Fitting a minibinder to a luciferase domain-containing protein

The binder covers a mixed surface on a luciferase domain-containing protein from Alphaproteobacteria: a helical patch rich in aromatic side chains, bordered by strands and loops. Our 64-residue minibinder meets it with its first and third helices.

Target sequence: MLAAIAAFAGTLPGSTSCEAPFQTPGHGFALDEELARGQPEAFVSDPVWLILRADGAMHLGLRPEWAQRILTLGWGTVHPFARYMAGAVPPQSLIVFAPRDEEELIAARSIIEAAYGYAVGRIGDVILPDTRW

Starting binder: SRERIFYSLMNQLSELEYNFKRSGDRKAALKGIKEVEKLAKKKGMSKVKNFMKAVKFLREEVNQ

The two are predicted to dock like this:
Amino acid sequence: MLAAIAAFAGTLPGSTSCEAPFQTPGHGFALDEELARGQPEAFVSDPVWLILRADGAMHLGLRPEWAQRILTLGWGTVHPFARYMAGAVPPQSLIVFAPRDEEELIAARSIIEAAYGYAVGRIGDVILPDTRW
Amino acid sequence: SRERIFYSLMNQLSELEYNFKRSGDRKAALKGIKEVEKLAKKKGMSKVKNFMKAVKFLREEVNQ
């Protein structure tokens, strides 16, 4: 499932694999400058919009209302760096749990696509899970 | 460098929290926290403010 997530993130327009910031084991995904038009809070470490950790956890940002839905349904938690290290990452940065099966993989792709949309500055509705993790 | 060591320690705590939230295994989490604290002391980082805060928070979360 980790490989499927990495492949998906790398196929998004202007998204390129890079070294993960913060010494994080895993992969970072950065946006081309011309496409990185979202709010600064959309980026885990500008221009990195997604860290796919080696353990399968996904560090990403969502708009506050989208993040609240993900947190309420249990798909993730607020990233610990947001709690412990003022200014290191945006306060709404999330850790999204690795998918455990194909249904959760579909949900993870929707969450990643929403994070990508936030980072590119897309306005409008997103598709997010409506089921509990 | 000290920054590299700091982030390595903080990532280890983040992984412990992640694993605890998935498994509920309090014993493994408490053991892992002690191991990270021992490493932090060995590396001269055990009294760094943000590291101490992270350990306190995680230990409280695990013991709830």

All structures and outcomes here are computed predictions, and none is measured. Each variant is built on and compared with the reference, the best design so far. Mutations are always in the binder.

In the starting design, binder Asn11 hydrogen bonds to the backbone of target Phe22 and Gln23, Ser14 hydrogen bonds to target Arg53, and Glu17 forms a salt bridge with target Arg83. Would changing asparagine 11 to serine, serine 14 to glutamate and glutamate 17 to tyrosine strengthen the predicted grip?

Result: No, it weakens sharply, and no reliable pose emerges. Several polar links are disturbed together, so no single mutation can be blamed.

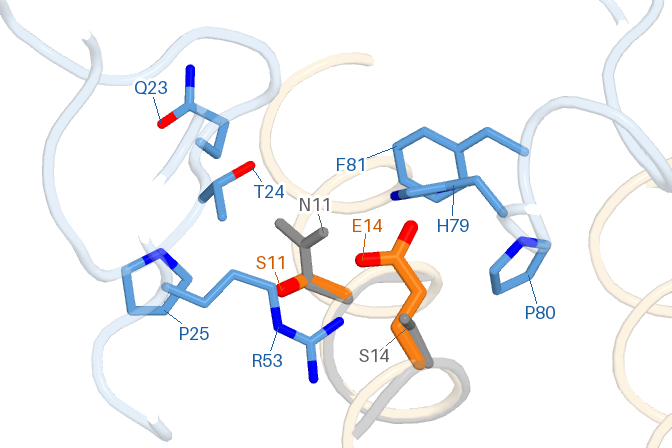
Serine 14 to glutamate and asparagine 11 to serine, overlaid on the earlier pose near target Gln23 and Arg53, with old side chains gray, new ones orange and target residues blue. Throughout, dashed lines are the polar contacts of just the one model drawn; some don't hold up in repeat predictions, and the text doesn't count them.

Binder Tyr7 rests against target Phe22, Gln23, Phe81 and Met85. Binder Lys53 grazes target Tyr84, while Phe57 leans on target Arg83 and Tyr84. Does changing tyrosine 7 to arginine, lysine 53 to leucine and phenylalanine 57 to tyrosine reduce predicted affinity?

Result: Yes, greatly, and the binder's placement becomes uncertain. A charge in the greasy patch around position 7 is a plausible cause, though it is not isolated here.

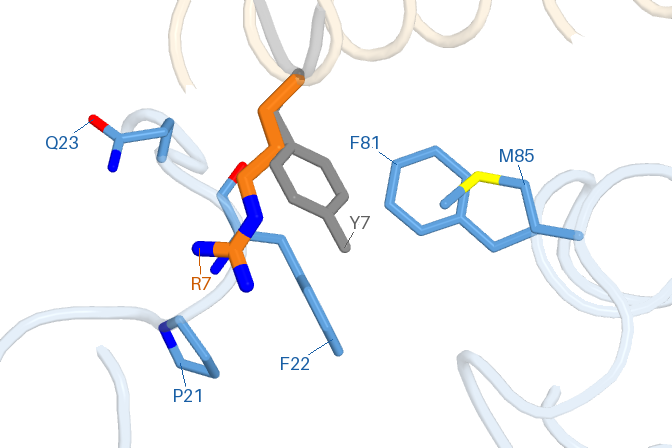
Tyrosine 7 to arginine, overlaid on the earlier pose beside target Phe22, Phe81 and Met85.

Binder Ser14 offers its hydroxyl to target Arg53. Is the serine 14 to glutamine variant predicted to strengthen or weaken binding?

Result: Predicted to weaken it, with no trustworthy pose. Glutamine can also hydrogen bond, but its longer reach may put the polar group in the wrong place.

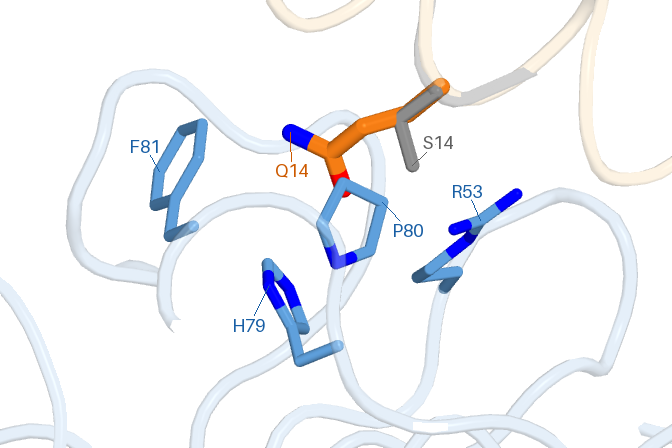
Serine 14 to glutamine near target Arg53, Pro80 and Phe81.

Binder Arg4 touches and hydrogen bonds to target Gln23, Tyr7 lies against the Phe22 and Phe81 patch, and Glu17 pairs with target Arg83. Would arginine 4 to methionine, tyrosine 7 to phenylalanine and glutamate 17 to leucine tighten the modelled grip?

Result: No, it loosens, and the pose is doubtful. Each mutation removes a polar group, and their effects cannot be separated.

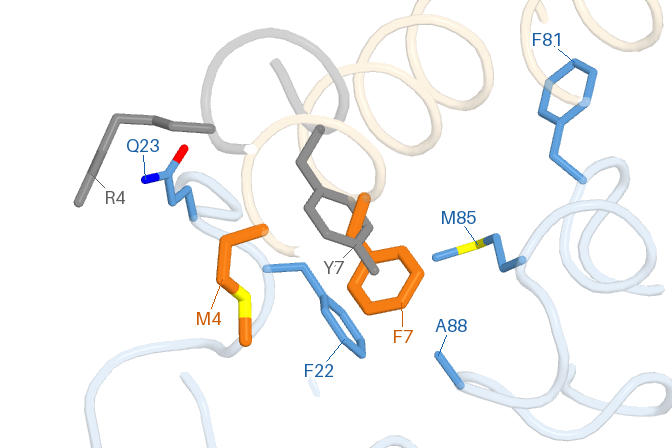
Tyrosine 7 to phenylalanine and arginine 4 to methionine near target Phe22, Gln23 and Phe81.

The ring of binder Tyr7 reaches from target Phe22 and Gln23 to Phe81 and Met85. Does tyrosine 7 to isoleucine alone reduce predicted affinity?

Result: Yes, it does, and the binder finds no dependable position. Being hydrophobic seems insufficient here, perhaps because a branched side chain cannot cover what a flat ring does.

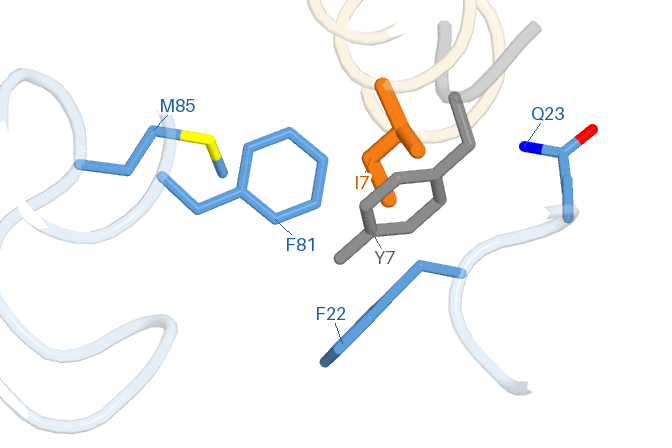
Tyrosine 7 to isoleucine beside target Phe22, Gln23, Phe81 and Met85.

Binder Glu15 only brushes target Pro25, Arg53 and Asp55. On the third helix, Asn50 contacts target Met85, and Phe57 contacts target Arg83 and Tyr84. Is a variant with glutamate 15 to methionine, asparagine 50 to proline and phenylalanine 57 to aspartate predicted to bind more strongly or more weakly?

Result: Much more strongly, and all three mutations enter the reference. Met15 settles against target Pro25 and Asp55. Pro50 and Asp57 both meet target Tyr84, with Asp57 hydrogen bonding to it. Elsewhere, binder Asn11 gains a hydrogen bond to target Thr24 and Ser14 reaches target Pro80, while Tyr18 loses target Ile95. Removing a negative charge beside Asp55 and giving Tyr84 a polar partner may both help, but the credit belongs to the set.

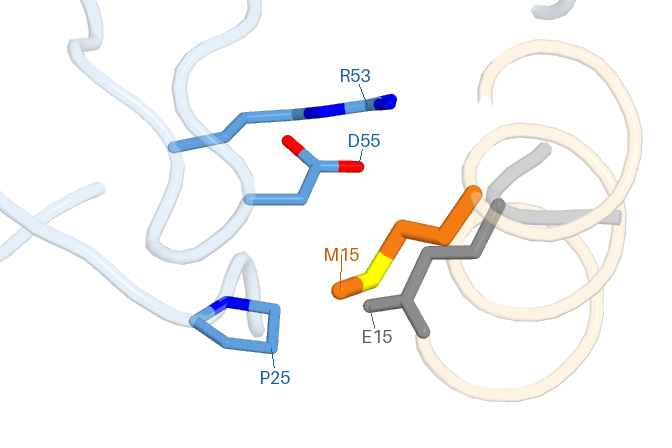
Glutamate 15 to methionine near target Pro25, Arg53 and Asp55.

Binder Ser14 now contacts target Arg53 and Pro80, Met15 lies on target Pro25 and Asp55, and Glu61 has no steady partner. Would serine 14 to methionine, methionine 15 to glutamate and glutamate 61 to valine strengthen the predicted grip?

Result: No, it stays roughly where it was, and the reference is unchanged. Met14 spreads across target Arg53, His79, Pro80, Phe81 and Ile95, Glu15 forms a salt bridge with Arg53, and Val61 skims target Arg83. Binder Leu13 and Glu17 also gain contacts, but Tyr7 loses target Phe81, Asn11 its bond to Thr24, and Tyr18 its contact with Asp55. Gains and losses appear to cancel.

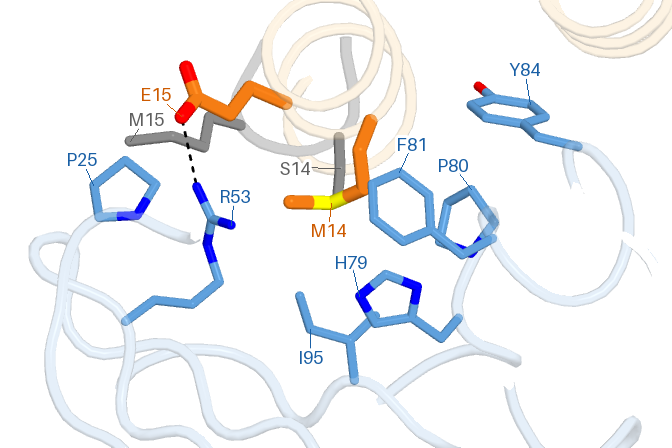
Serine 14 to methionine and methionine 15 to glutamate near target Pro25, Arg53, Pro80 and Phe81.

Binder Ser14 sits against target Pro80 and bonds to the positively charged Arg53. Does serine 14 to aspartate reduce predicted affinity?

Result: Yes, steeply, leaving no credible pose. Despite the nearby arginine, a carboxylate may be costly to bury beside Pro80.

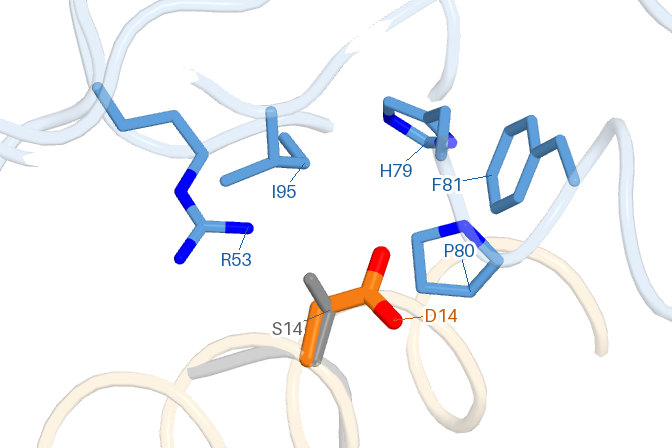
Serine 14 to aspartate, overlaid on the earlier pose near target Arg53, Pro80 and Phe81.

Binder Phe6 touches target Met85, Met15 covers target Pro25 and Asp55, and Glu17 pairs with target Arg83. Is a variant with phenylalanine 6 to leucine, methionine 15 to leucine and glutamate 17 to alanine predicted to strengthen or weaken binding?

Result: Predicted to weaken it greatly, with an unresolved pose. Alanine cannot keep the salt bridge, though either leucine could also contribute.

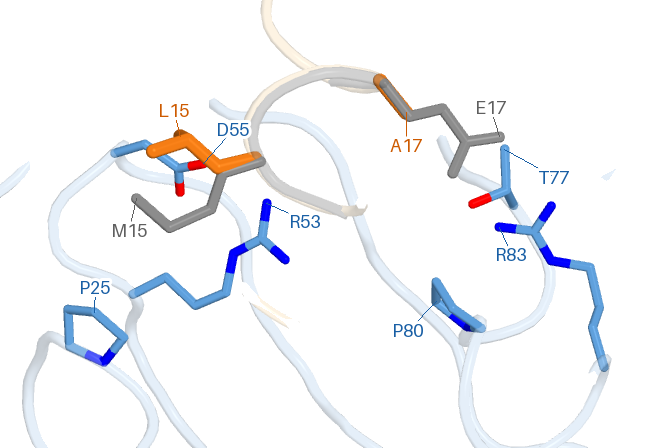
Methionine 15 to leucine and glutamate 17 to alanine, overlaid on the earlier pose near target Pro25, Asp55 and Arg83.

Binder Ser14 lies between target Arg53 and Pro80. Would serine 14 to threonine, which keeps the hydroxyl and adds a methyl group, improve the modelled grip?

Result: No, it is far weaker. Thr14 still touches Pro80 but loses the bond to Arg53, and binder Met15 slips off target Pro25. Branching so close to the backbone may prevent the hydroxyl from aiming properly.

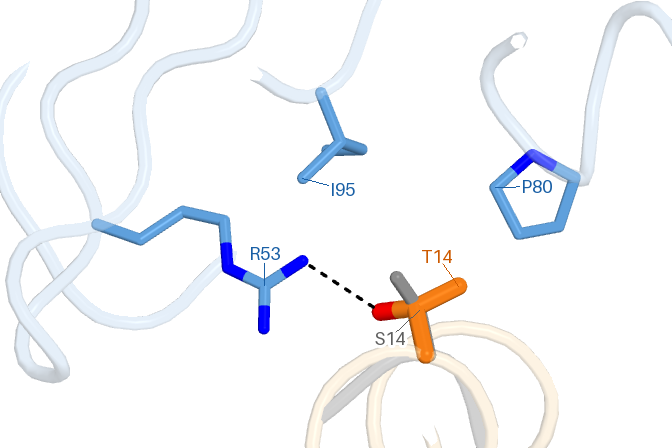
Serine 14 to threonine near target Arg53, Pro80 and Ile95.

Binder Arg4 leans on target Gln23, Tyr7 occupies the Phe22 and Phe81 patch, and Ser14 bonds to target Arg53. Does changing arginine 4 to aspartate, tyrosine 7 to arginine and serine 14 to threonine lower predicted affinity?

Result: Yes, by a wide margin, and no pose is convincing. Thr14 is already costly alone, so this says little about the other mutations.

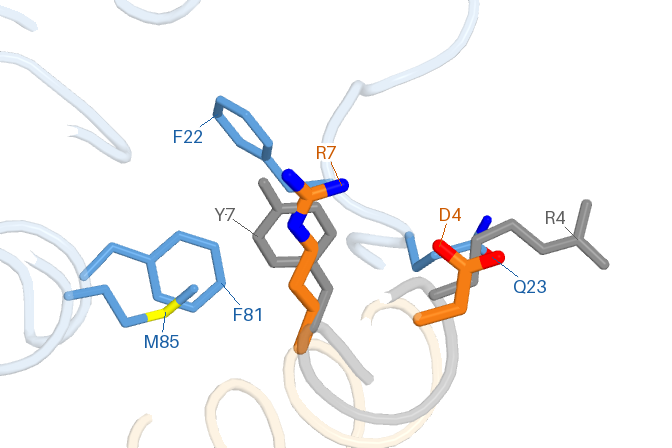
Tyrosine 7 to arginine and arginine 4 to aspartate near target Phe22, Gln23 and Met85.

Binder Tyr7 still spans target Phe22, Gln23, Phe81 and Met85. Is the tyrosine 7 to valine variant predicted to strengthen or weaken binding?

Result: Predicted to weaken it severely. Val7 keeps Phe22 and Phe81 but misses Gln23 and Met85. Binder Asn11 picks up target Phe81 while losing its bond to the Gln23 backbone. As with isoleucine, the side chain seems too short for the site.

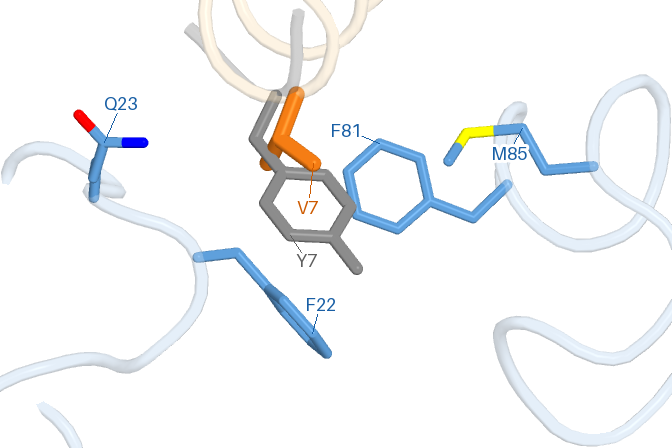
Tyrosine 7 to valine beside target Phe22, Gln23, Phe81 and Met85.

Binder Tyr18 lies against target Asp55, Ala57 and Phe97 and hydrogen bonds to the backbone of Ala98. Would tyrosine 18 to isoleucine strengthen the predicted grip?

Result: No, it weakens it. Ile18 touches Ile95 and Phe97 but gives up Asp55, Ala57 and the hydrogen bond. Binder Arg22 bonds to the Ala98 backbone instead, apparently without making up the loss.

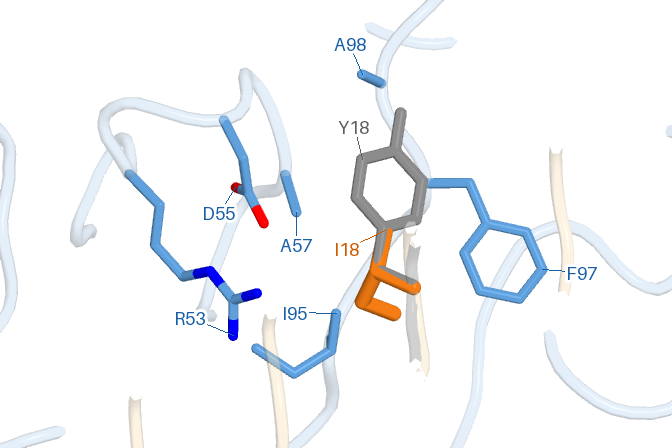
Tyrosine 18 to isoleucine near target Asp55, Ile95, Phe97 and Ala98.

Binder Asn11 bonds to target Thr24 and the backbone of Phe22 and Gln23, Ser14 meets target Arg53 and Pro80, and Ala54 touches target Tyr84. Does changing asparagine 11 to isoleucine, serine 14 to tyrosine and alanine 54 to methionine reduce predicted affinity?

Result: Yes, heavily, and the pose cannot be trusted. Isoleucine has no amide for those hydrogen bonds, and the other mutations add bulk, so several causes are possible.

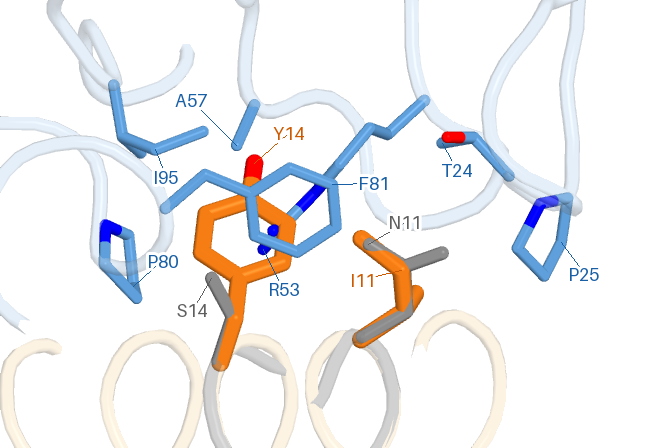
Serine 14 to tyrosine and asparagine 11 to isoleucine, overlaid on the earlier pose near target Thr24, Arg53 and Pro80.

Binder Asn19, on the first helix, makes no lasting contact with the target. Is the asparagine 19 to alanine variant predicted to strengthen or weaken binding?

Result: Predicted to strengthen it, and Ala19 joins the reference. It has no steady target contact either, but neighboring Tyr18 now reaches target Trp133. Alanine favors helices more than asparagine does, so the benefit may come indirectly from a steadier helix.

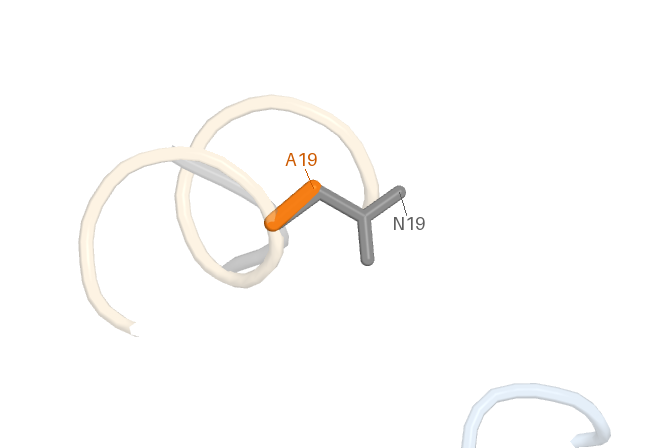
Asparagine 19 to alanine, with no target residue close enough to be drawn.

Binder Tyr18 now contacts target Asp55, Ala57, Phe97 and Trp133 while bonding to the Ala98 backbone. Would tyrosine 18 to leucine tighten the modelled grip?

Result: No, it loosens it. Leu18 keeps Asp55, Ala57 and Phe97 but loses Trp133 and the hydrogen bond. Like isoleucine, it lacks tyrosine's reach and hydroxyl, which probably explains both results.

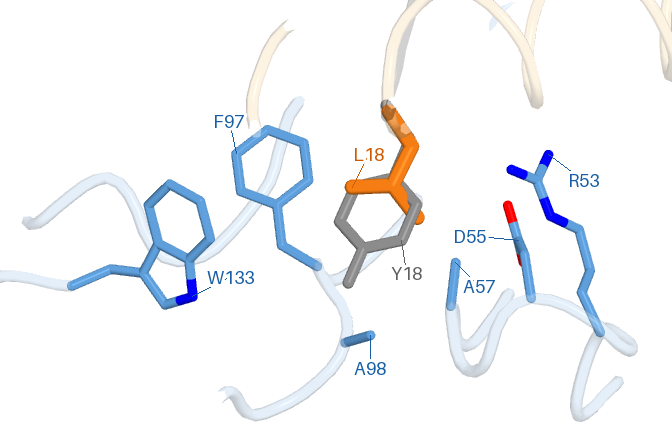
Tyrosine 18 to leucine near target Asp55, Phe97, Ala98 and Trp133.

The best design overall carries glutamate 15 to methionine, asparagine 19 to alanine, asparagine 50 to proline and phenylalanine 57 to aspartate. It is predicted to bind far better than the start, with a confidently modelled interface.

Final binder: SRERIFYSLMNQLSMLEYAFKRSGDRKAALKGIKEVEKLAKKKGMSKVKPFMKAVKDLREEVNQ

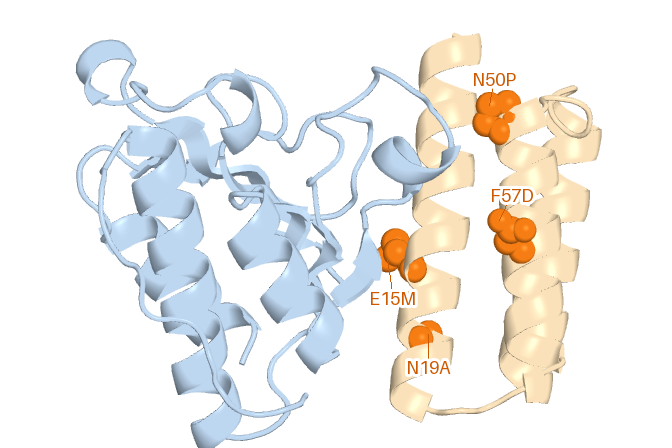
The final complex, with the target pale blue, the binder pale orange and side chains that differ from the start as orange spheres.

The predictions favor a first helix anchored by tyrosines: binder Tyr7 across target Phe22, Gln23, Phe81 and Met85, and Tyr18 against target Phe97 and Trp133, its hydroxyl available to the Ala98 backbone. Between them they favor serine at 14, facing target Arg53, although methionine is tolerated alongside other mutations. Binder Asn11 at the target's Phe22 to Thr24 loop and Glu17 opposite target Arg83 look worth keeping, though neither is changed alone.

They also favor helix-friendly alanine at 19 and, as a set, Met15 against target Pro25 with Pro50 and Asp57 around target Tyr84. The changes to avoid are branched aliphatic side chains in place of either tyrosine, and glutamine, aspartate or threonine at position 14.